# Substitutions at an antibody interface with an M23 family metallopeptidase

The surface covered by this antibody Fv lay across several strands and adjoining loops of a bacterial M23 family metallopeptidase, where aliphatic and aromatic side chains sat among charged and polar ones.

Target sequence: MQGKVVTAFRAPDNGKPNDGIDIEVPAGTSVKAAEGGTVIYAGGGLAEFGNTVLIRHDNGLVTVYGHADALKVERNQRVNKGDVIATAGKSGKTSTPKVHFEVRKNSVPVDPSKYLQ

Starting design: VH: EVQLLESGGGLVQPGGSLRLSCAASGFTFSEYEMSWVRQAPGKGLELVSDIFTKTRGGATYYSDSVKDRFTISRDDSKNTLYLQMNSLRAEDTAVYYCTVEDKEDTHYWGQGTLVTVSS VL: DIQLTQSPSSLSASVGDRVTITCRASQSISVKGISFLHWYQQKPGKAPKLLIYRGSNLQSGVPSRFSGSGSGTDFTLTISSLQPEDFATYYCQHFWKYPFTFGGGTKVEIK

Backbone model:
Amino acid sequence: MQGKVVTAFRAPDNGKPNDGIDIEVPAGTSVKAAEGGTVIYAGGGLAEFGNTVLIRHDNGLVTVYGHADALKVERNQRVNKGDVIATAGKSGKTSTPKVHFEVRKNSVPVDPSKYLQ
Amino acid sequence: EVQLLESGGGLVQPGGSLRLSCAASGFTFSEYEMSWVRQAPGKGLELVSDIFTKTRGGATYYSDSVKDRFTISRDDSKNTLYLQMNSLRAEDTAVYYCTVEDKEDTHYWGQGTLVTVSS
Amino acid sequence: DIQLTQSPSSLSASVGDRVTITCRASQSISVKGISFLHWYQQKPGKAPKLLIYRGSNLQSGVPSRFSGSGSGTDFTLTISSLQPEDFATYYCQHFWKYPFTFGGGTKVEIK
Repeated sequence: MQGKVVTAFRAPDNGKPNDGIDIEVPAGTSVKAAEGGTVIYAGGGLAEFGNTVLIRHDNGLVTVYGHADALKVERNQRVNKGDVIATAGKSGKTSTPKVHFEVRKNSVPVDPSKYLQ
Repeated sequence: EVQLLESGGGLVQPGGSLRLSCAASGFTFSEYEMSWVRQAPGKGLELVSDIFTKTRGGATYYSDSVKDRFTISRDDSKNTLYLQMNSLRAEDTAVYYCTVEDKEDTHYWGQGTLVTVSS
Repeated sequence: DIQLTQSPSSLSASVGDRVTITCRASQSISVKGISFLHWYQQKPGKAPKLLIYRGSNLQSGVPSRFSGSGSGTDFTLTISSLQPEDFATYYCQHFWKYPFTFGGGTKVEIK
């Protein structure tokens, strides 16, 4: 585990429950895939989260990695658990370097803590 | 200008083989995943096969309807996509389109080549 | 496998009409407002042409009378003022997980 969780799952975040967790880390810190899967999105089209990677896993799971500085993967790329997929940054709506991390089961946010090691 | 030109279609008996080619130009071929999509006469569209770039391991996908009979391959030095079709069946009769699958902006189809499987 | 059901299977409309075509997925194909669905137009004897990517993004060179909307399982292609060149068959396709299936198509005929 690298970095301090600064906003917990379901904690208030701008008047809305956090769909994931926010982990404060130095800019440029490697962001790694939480599980093996296929990248289904890698881009900056999400204004709030900036440069974002979405990875599809088995059993309807999707992981989300937001606020990246640089993306190291592309759509349709296969990744293994622990592969570097991005570098942490401040893209999107954040004032400090951090990683926004979500886990979604069948598109519904779930507590990501059991997917962190 | 992106161009995809399929060739190699024709009439073949059941159990026969054909090899389709798709000559590509107007983009950096080696950086893009490529696909074959088919359309039976008067019917809808079916993804037949995908092939990933060599930098992503050259992985392939095949629809269940063609698995173990068809083989997708690419030659990046010739900017050419191939589909080897073996053990052809009547239900393989279709127009076969070469497509380039885009991450966002480049999504092109060739004109198609007709494969007819008939006794 | 994810099934895409298009409605209607065919329609007749006059030039200038607003046309709406729907595509329903058998499970959600959207995450964080990103929809994994494309819309294509196919004219007789021609290859399909991409109109809308990721549910709502207009492909370059496509007239602004075409638009896509929807999220989750329900998606809509709209032609705001039908033109003579718009008679064609329209298909949706998802790319959520293999197999990347197509809808059955919607044939649009000019009345």

All structures were computer models, and effects on binding were predicted from them rather than measured. Binder residues are marked VH or VL and numbered sequentially along each chain. Each mutant was made from, and compared with, the best design so far, termed the incumbent.

## 1. VH Arg56 and VL Arg54

With VH Arg56 to Ser and VL Arg54 to Pro, the target was predicted to be held far more weakly. VH Arg56, in CDR-H2, had formed a salt bridge with target Glu74 and a hydrogen bond to the Arg75 backbone, whereas VL Arg54 only grazed target Tyr41. The mutant could not be placed reliably, and neither substitution could be singled out.

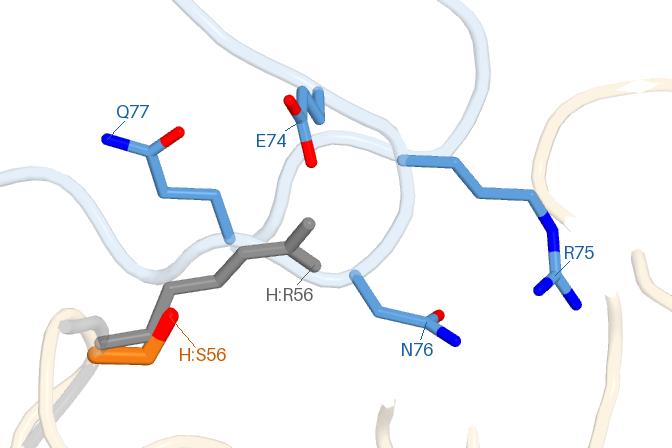
VH Arg56 to Ser, laid onto the earlier pose near target Glu74, Arg75 and Gln77, with the old side chain gray, the new one orange and target residues blue. Here and below, any dashes link polar atoms that lie close in one sampled model; the discussion ignores those that don't recur across predictions.

## 2. VL Phe36 and Lys97

Under VL Phe36 to Gln and Lys97 to His, computed affinity moved sharply downward. The phenylalanine, in CDR-L1, had rested on target Ile40, and the lysine, in CDR-L3, on target Arg56. Losing nonpolar cover over Ile40 was a plausible cost, but no dependable pose emerged.

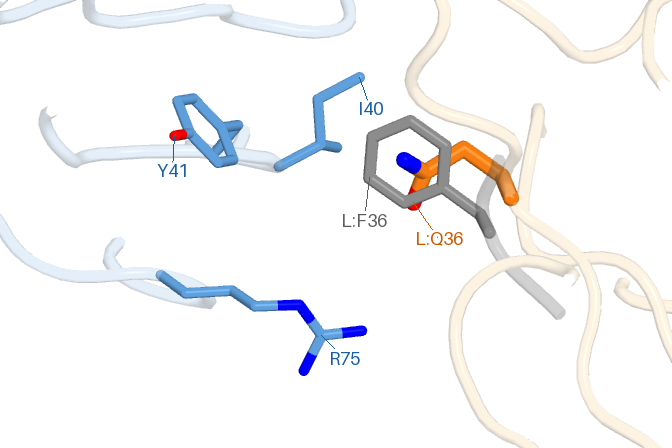
VL Phe36 to Gln beside target Ile40, Tyr41 and Arg75.

## 3. VL Lys32 and Ile34

For modelled binding, VL Lys32 to Ser with Ile34 to Lys was strongly detrimental. In CDR-L1, Lys32 had paired with target Asp19 and Glu102, while Ile34 lay against target Tyr41 and Leu46. The new contacts were uncertain, although serine could not retain the salt bridges and lysine probably suited the nonpolar site poorly.

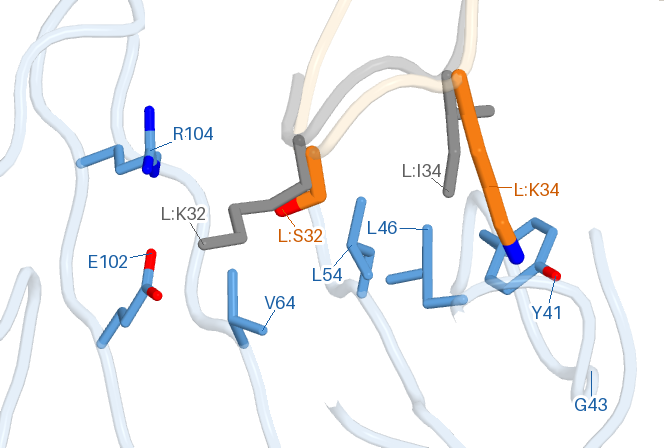
VL Lys32 to Ser and Ile34 to Lys, overlaid on the earlier pose near target Tyr41, Leu46 and Glu102.

## 4. VL Phe95 and Trp96

Under VL Phe95 to Ile and Trp96 to Gln, predicted binding was far worse. In CDR-L3, Phe95 had leaned on target Arg75, and Trp96 had covered target Ile40 and Val62. Glutamine lacks the broad nonpolar face of tryptophan, a possible reason why no convincing complex was obtained.

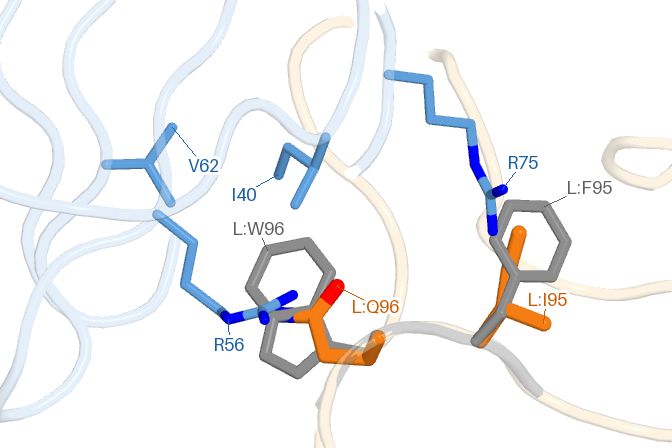
VL Phe95 to Ile and Trp96 to Gln, overlaid on the earlier pose near target Ile40, Val62 and Arg75.

## 5. VL Phe36 and Phe95

The affinity expected from VL Phe36 to Tyr and Phe95 to Tyr trailed that of the incumbent by a wide margin. The original rings had met target Ile40 and Arg75, respectively. Each gained only a hydroxyl, yet the binder's placement became uncertain, suggesting that at least one site could not accommodate it.

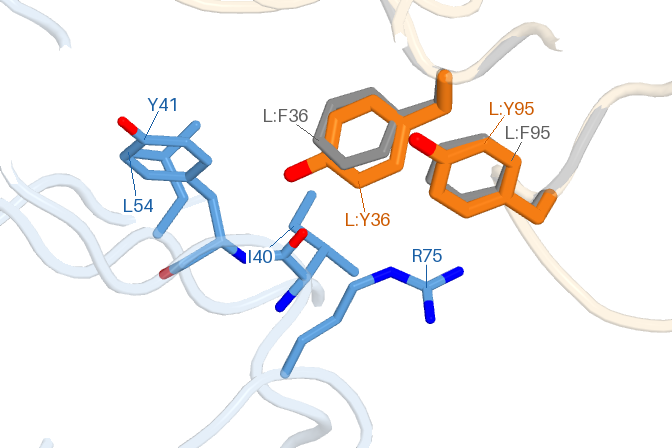
VL Phe36 to Tyr and Phe95 to Tyr, overlaid on the earlier pose near target Ile40 and Arg75.

## 6. VL Ile34

With VL Ile34 to Val, the target was expected to be held more weakly. Valine kept the contacts with target Tyr41 and Leu46 and also reached Leu54, so the contacts did not explain the decline.

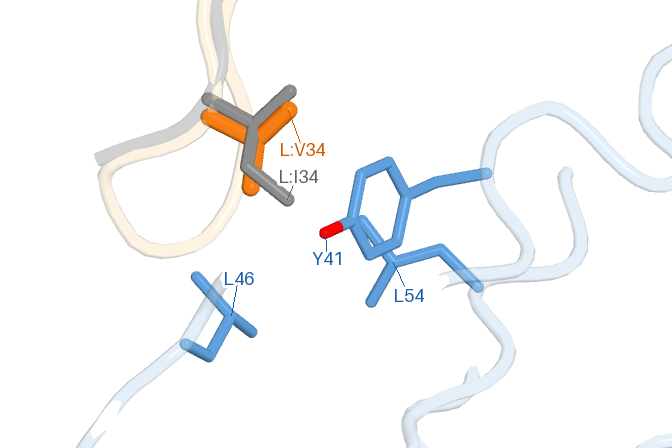
VL Ile34 to Val beside target Tyr41, Leu46 and Leu54.

## 7. VH Glu33

Under VH Glu33 to Ala, predicted affinity moved upward, and this mutant became the incumbent. The CDR-H1 glutamate had hydrogen-bonded to target Asn76, whereas alanine made no persistent contact. VL Lys32 gained packing against target Leu46 and Val64 but lost its salt bridge to Asp19, and VH Lys103 lost its own to target Glu74. Removing a charge that was costly to desolvate may have outweighed the losses.

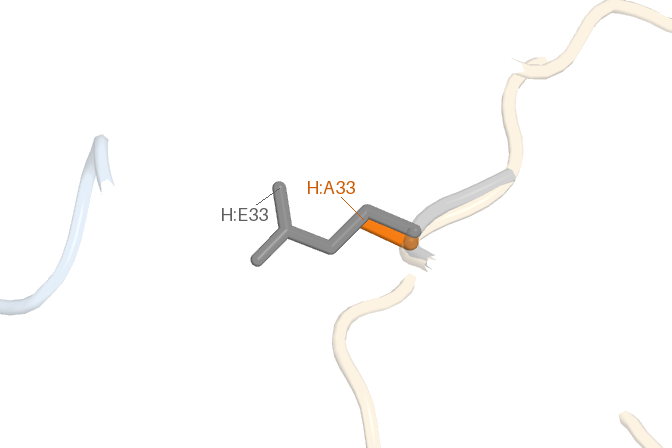
VH Glu33 to Ala, with the old binder laid onto the new pose and no target residue near enough to draw.

## 8. VL Val31 and Phe100

For computed binding, VL Val31 to Ser with Phe100 to Ser was highly detrimental. VL Ser31 kept the valine's contact with target Val62 but not with Arg104, and VL Ser100 lost the ring's faint contact with target Asn76. Reduced nonpolar bulk at either position could have been responsible.

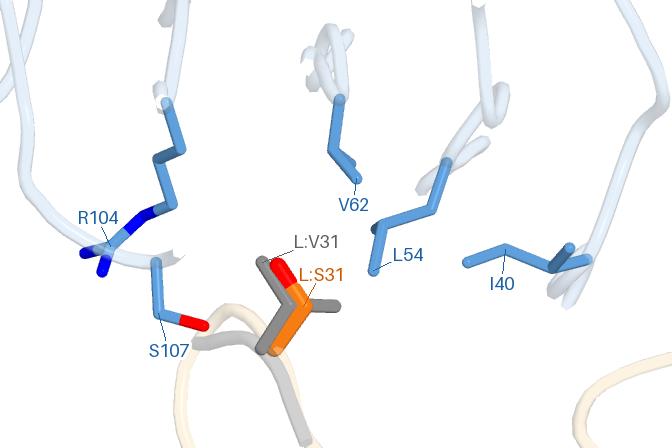
VL Val31 to Ser beside target Val62 and Arg104.

## 9. VL Phe95 and Lys97

Under VL Phe95 to Leu and Lys97 to Arg, modelled binding was worse. Leucine scarcely reached target Arg75, where the ring had packed, while arginine preserved the contact with target Arg56. VL Lys32 also regained its salt bridge to target Asp19 but lost packing against Leu46, Val64 and Arg104, suggesting a looser fit.

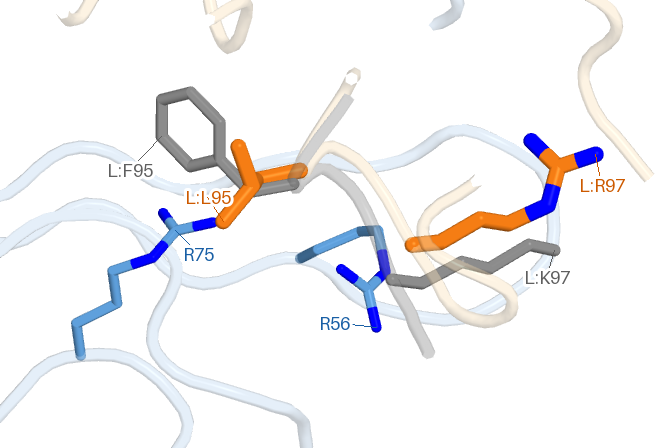
VL Phe95 to Leu and Lys97 to Arg beside target Arg56 and Arg75.

## 10. VL Phe36

The predicted affinity conferred by VL Phe36 to Tyr fell far below that of the incumbent. Phenylalanine had packed against target Ile40, whereas tyrosine yielded no trustworthy pose. The hydroxyl presumably met crowding or lacked a polar partner, which could also account for mutant 5.

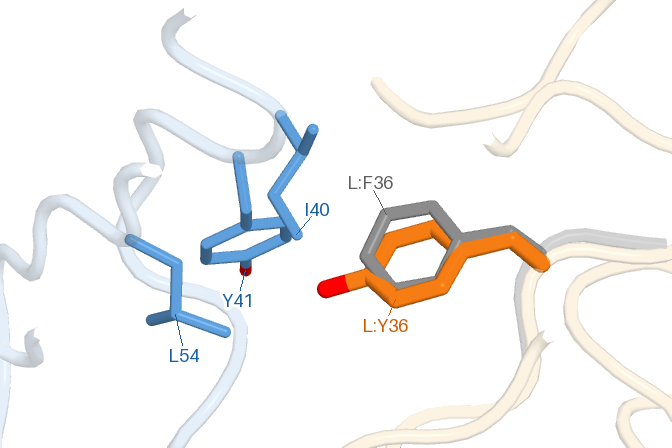
VL Phe36 to Tyr, overlaid on the earlier pose near target Ile40, Tyr41 and Leu54.

## 11. VH Arg56 and VL Phe95

With VH Arg56 to Asp and VL Phe95 to Asp, the target was predicted to be held less tightly. The pose shifted: VH residue 56 left target Gln77 for Arg78, and VL Asp95 replaced packing against target Arg75 with a salt bridge. Meanwhile, CDR-L1 lost contacts with target Leu46, Val62 and Ser107, a loss that the new charge pairing apparently did not offset.

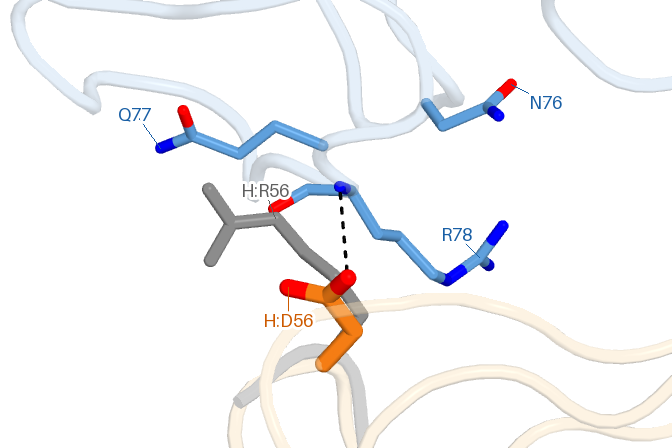
VH Arg56 to Asp near target Gln77 and Arg78, with the old binder laid onto the new pose.

## 12. VL Val31

Under VL Val31 to Gln, computed affinity hardly moved, and the incumbent was retained. Glutamine kept the contacts with target Val62 and Arg104, reached Leu54, and hydrogen-bonded to Arg104 and Ser107. These bonds may merely have repaid the cost of removing its amide from water.

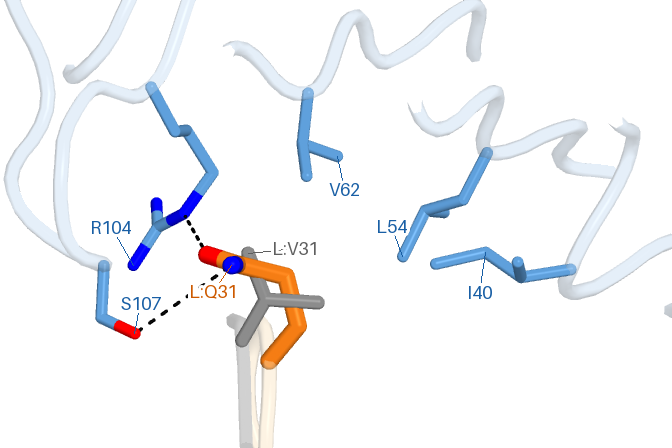
VL Val31 to Gln beside target Leu54, Val62, Arg104 and Ser107.

## 13. VL Ser28 and Phe95

For predicted binding, VL Ser28 to Arg with Phe95 to Ile was beneficial, and both were carried forward. Arginine brushed target Ser107, as serine had, and also Asn106, while isoleucine maintained the packing against target Arg75. VL Phe36 and Arg54 now packed against target Tyr41, although VL Trp96 left target Val62. Neither substitution could be credited alone, but the tolerance of isoleucine pointed to the tryptophan's removal as the likelier problem in mutant 4.

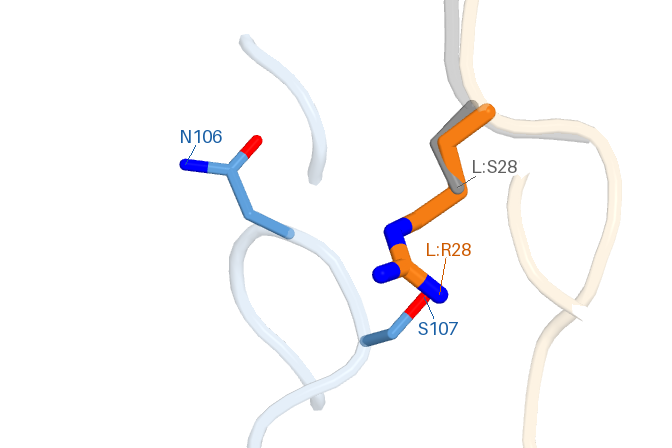
VL Ser28 to Arg beside target Asn106 and Ser107.

## 14. VH Asp105 and VL Lys32

Under VH Asp105 to Asn and VL Lys32 to Phe, modelled binding was better, giving a new incumbent. Phenylalanine surrendered the salt bridge with target Glu102 but kept packing against Leu46, Phe49 and Val64, added Leu54, and removed a positive charge near Arg104. A neutral ring plausibly suited this largely nonpolar pocket. However, CDR-H3 may also have contributed: VH Asn105 lightly touched target Tyr41 and Arg75, where aspartate had made no lasting contact, and VH Glu104 gained a hydrogen bond to that tyrosine.

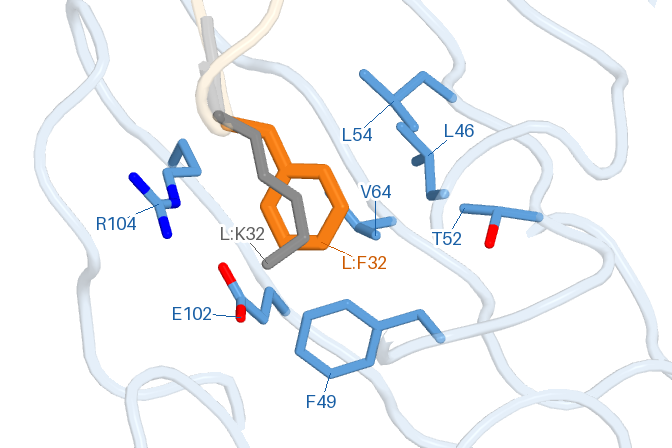
VL Lys32 to Phe among target Leu46, Phe49, Leu54, Val64, Glu102 and Arg104.

## 15. VL Phe36 and Ile95

The affinity computed for VL Phe36 to Tyr with Ile95 to Thr lagged far behind that of the incumbent. The phenylalanine had covered target Ile40 and Tyr41, and the isoleucine target Arg75. As with every mutant bearing this tyrosine, no reliable arrangement was found, so the effect of threonine remained unknown.

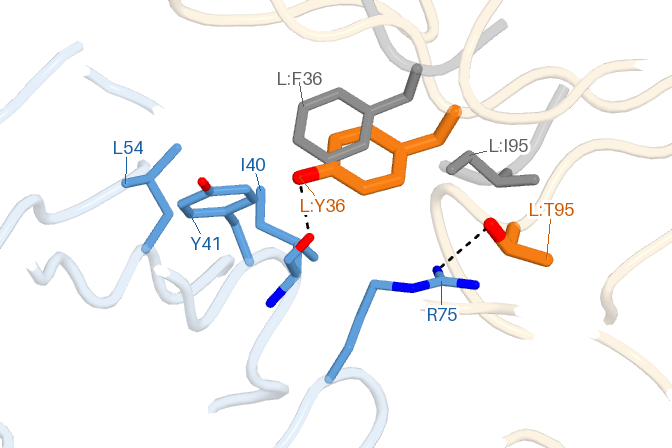
VL Phe36 to Tyr and Ile95 to Thr beside target Ile40, Tyr41 and Arg75.

## 16. VL Tyr98

With VL Tyr98 to Pro, the target was expected to be held about equally tightly, and the incumbent stood. Proline lost the CDR-L3 tyrosine's packing and hydrogen bond with target Asn76, and VH Glu104 lost its bond to the target Gly45 backbone. These interactions apparently contributed little on balance.

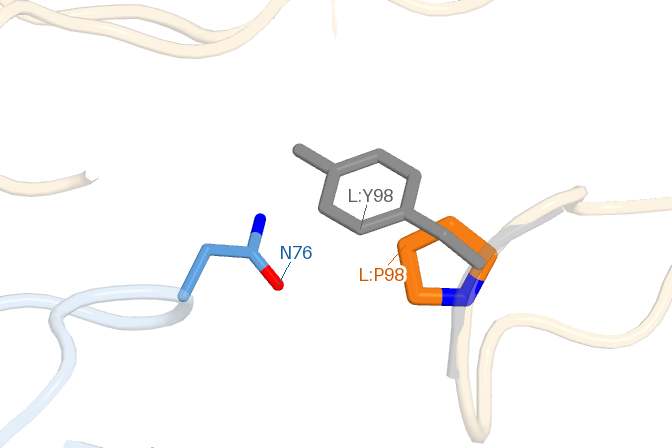
VL Tyr98 to Pro beside target Asn76.

## The resulting design and the target's preferences

Mutant 14 was the best overall, with predicted binding far better than at the start. It combined VH Glu33 to Ala and Asp105 to Asn with VL Ser28 to Arg, Lys32 to Phe and Phe95 to Ile.

Final design: VH: EVQLLESGGGLVQPGGSLRLSCAASGFTFSEYAMSWVRQAPGKGLELVSDIFTKTRGGATYYSDSVKDRFTISRDDSKNTLYLQMNSLRAEDTAVYYCTVEDKENTHYWGQGTLVTVSS VL: DIQLTQSPSSLSASVGDRVTITCRASQRISVFGISFLHWYQQKPGKAPKLLIYRGSNLQSGVPSRFSGSGSGTDFTLTISSLQPEDFATYYCQHIWKYPFTFGGGTKVEIK

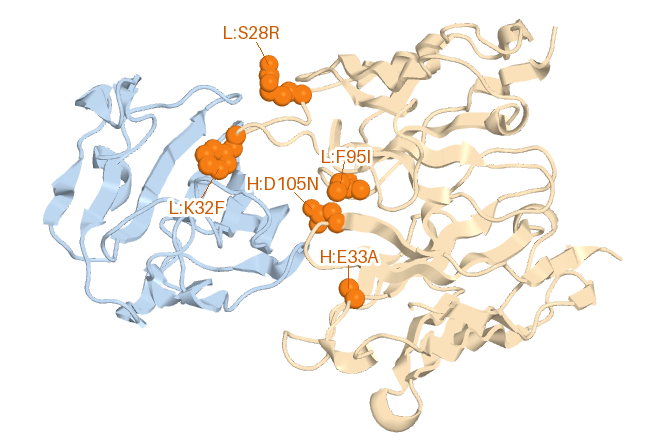
The whole final complex, with the target pale blue, the binder pale orange and side chains that differ from the start as orange spheres.

The predictions favored nonpolar VL side chains over the target's hydrophobic patch: Phe32 among target Leu46, Phe49, Leu54 and Val64; Ile34 against target Tyr41 and Leu46; and Phe36 and Trp96 on target Ile40. VL position 31 accepted valine or glutamine, and position 95 accepted phenylalanine or isoleucine against target Arg75. At the polar edge, the favored design had alanine rather than glutamate at VH position 33 and kept VH Arg56 beside target Glu74.

The predictions argued most clearly against tyrosine at VL position 36 and, less strongly, valine at VL position 34. Replacing VL Trp96 or VH Arg56, or placing serine at VL position 31, also appeared unfavorable, although that evidence, like the support for VL Phe32, came only from paired substitutions. Across this surface, the models generally favored preserving nonpolar packing over adding hydrogen bonds or salt bridges.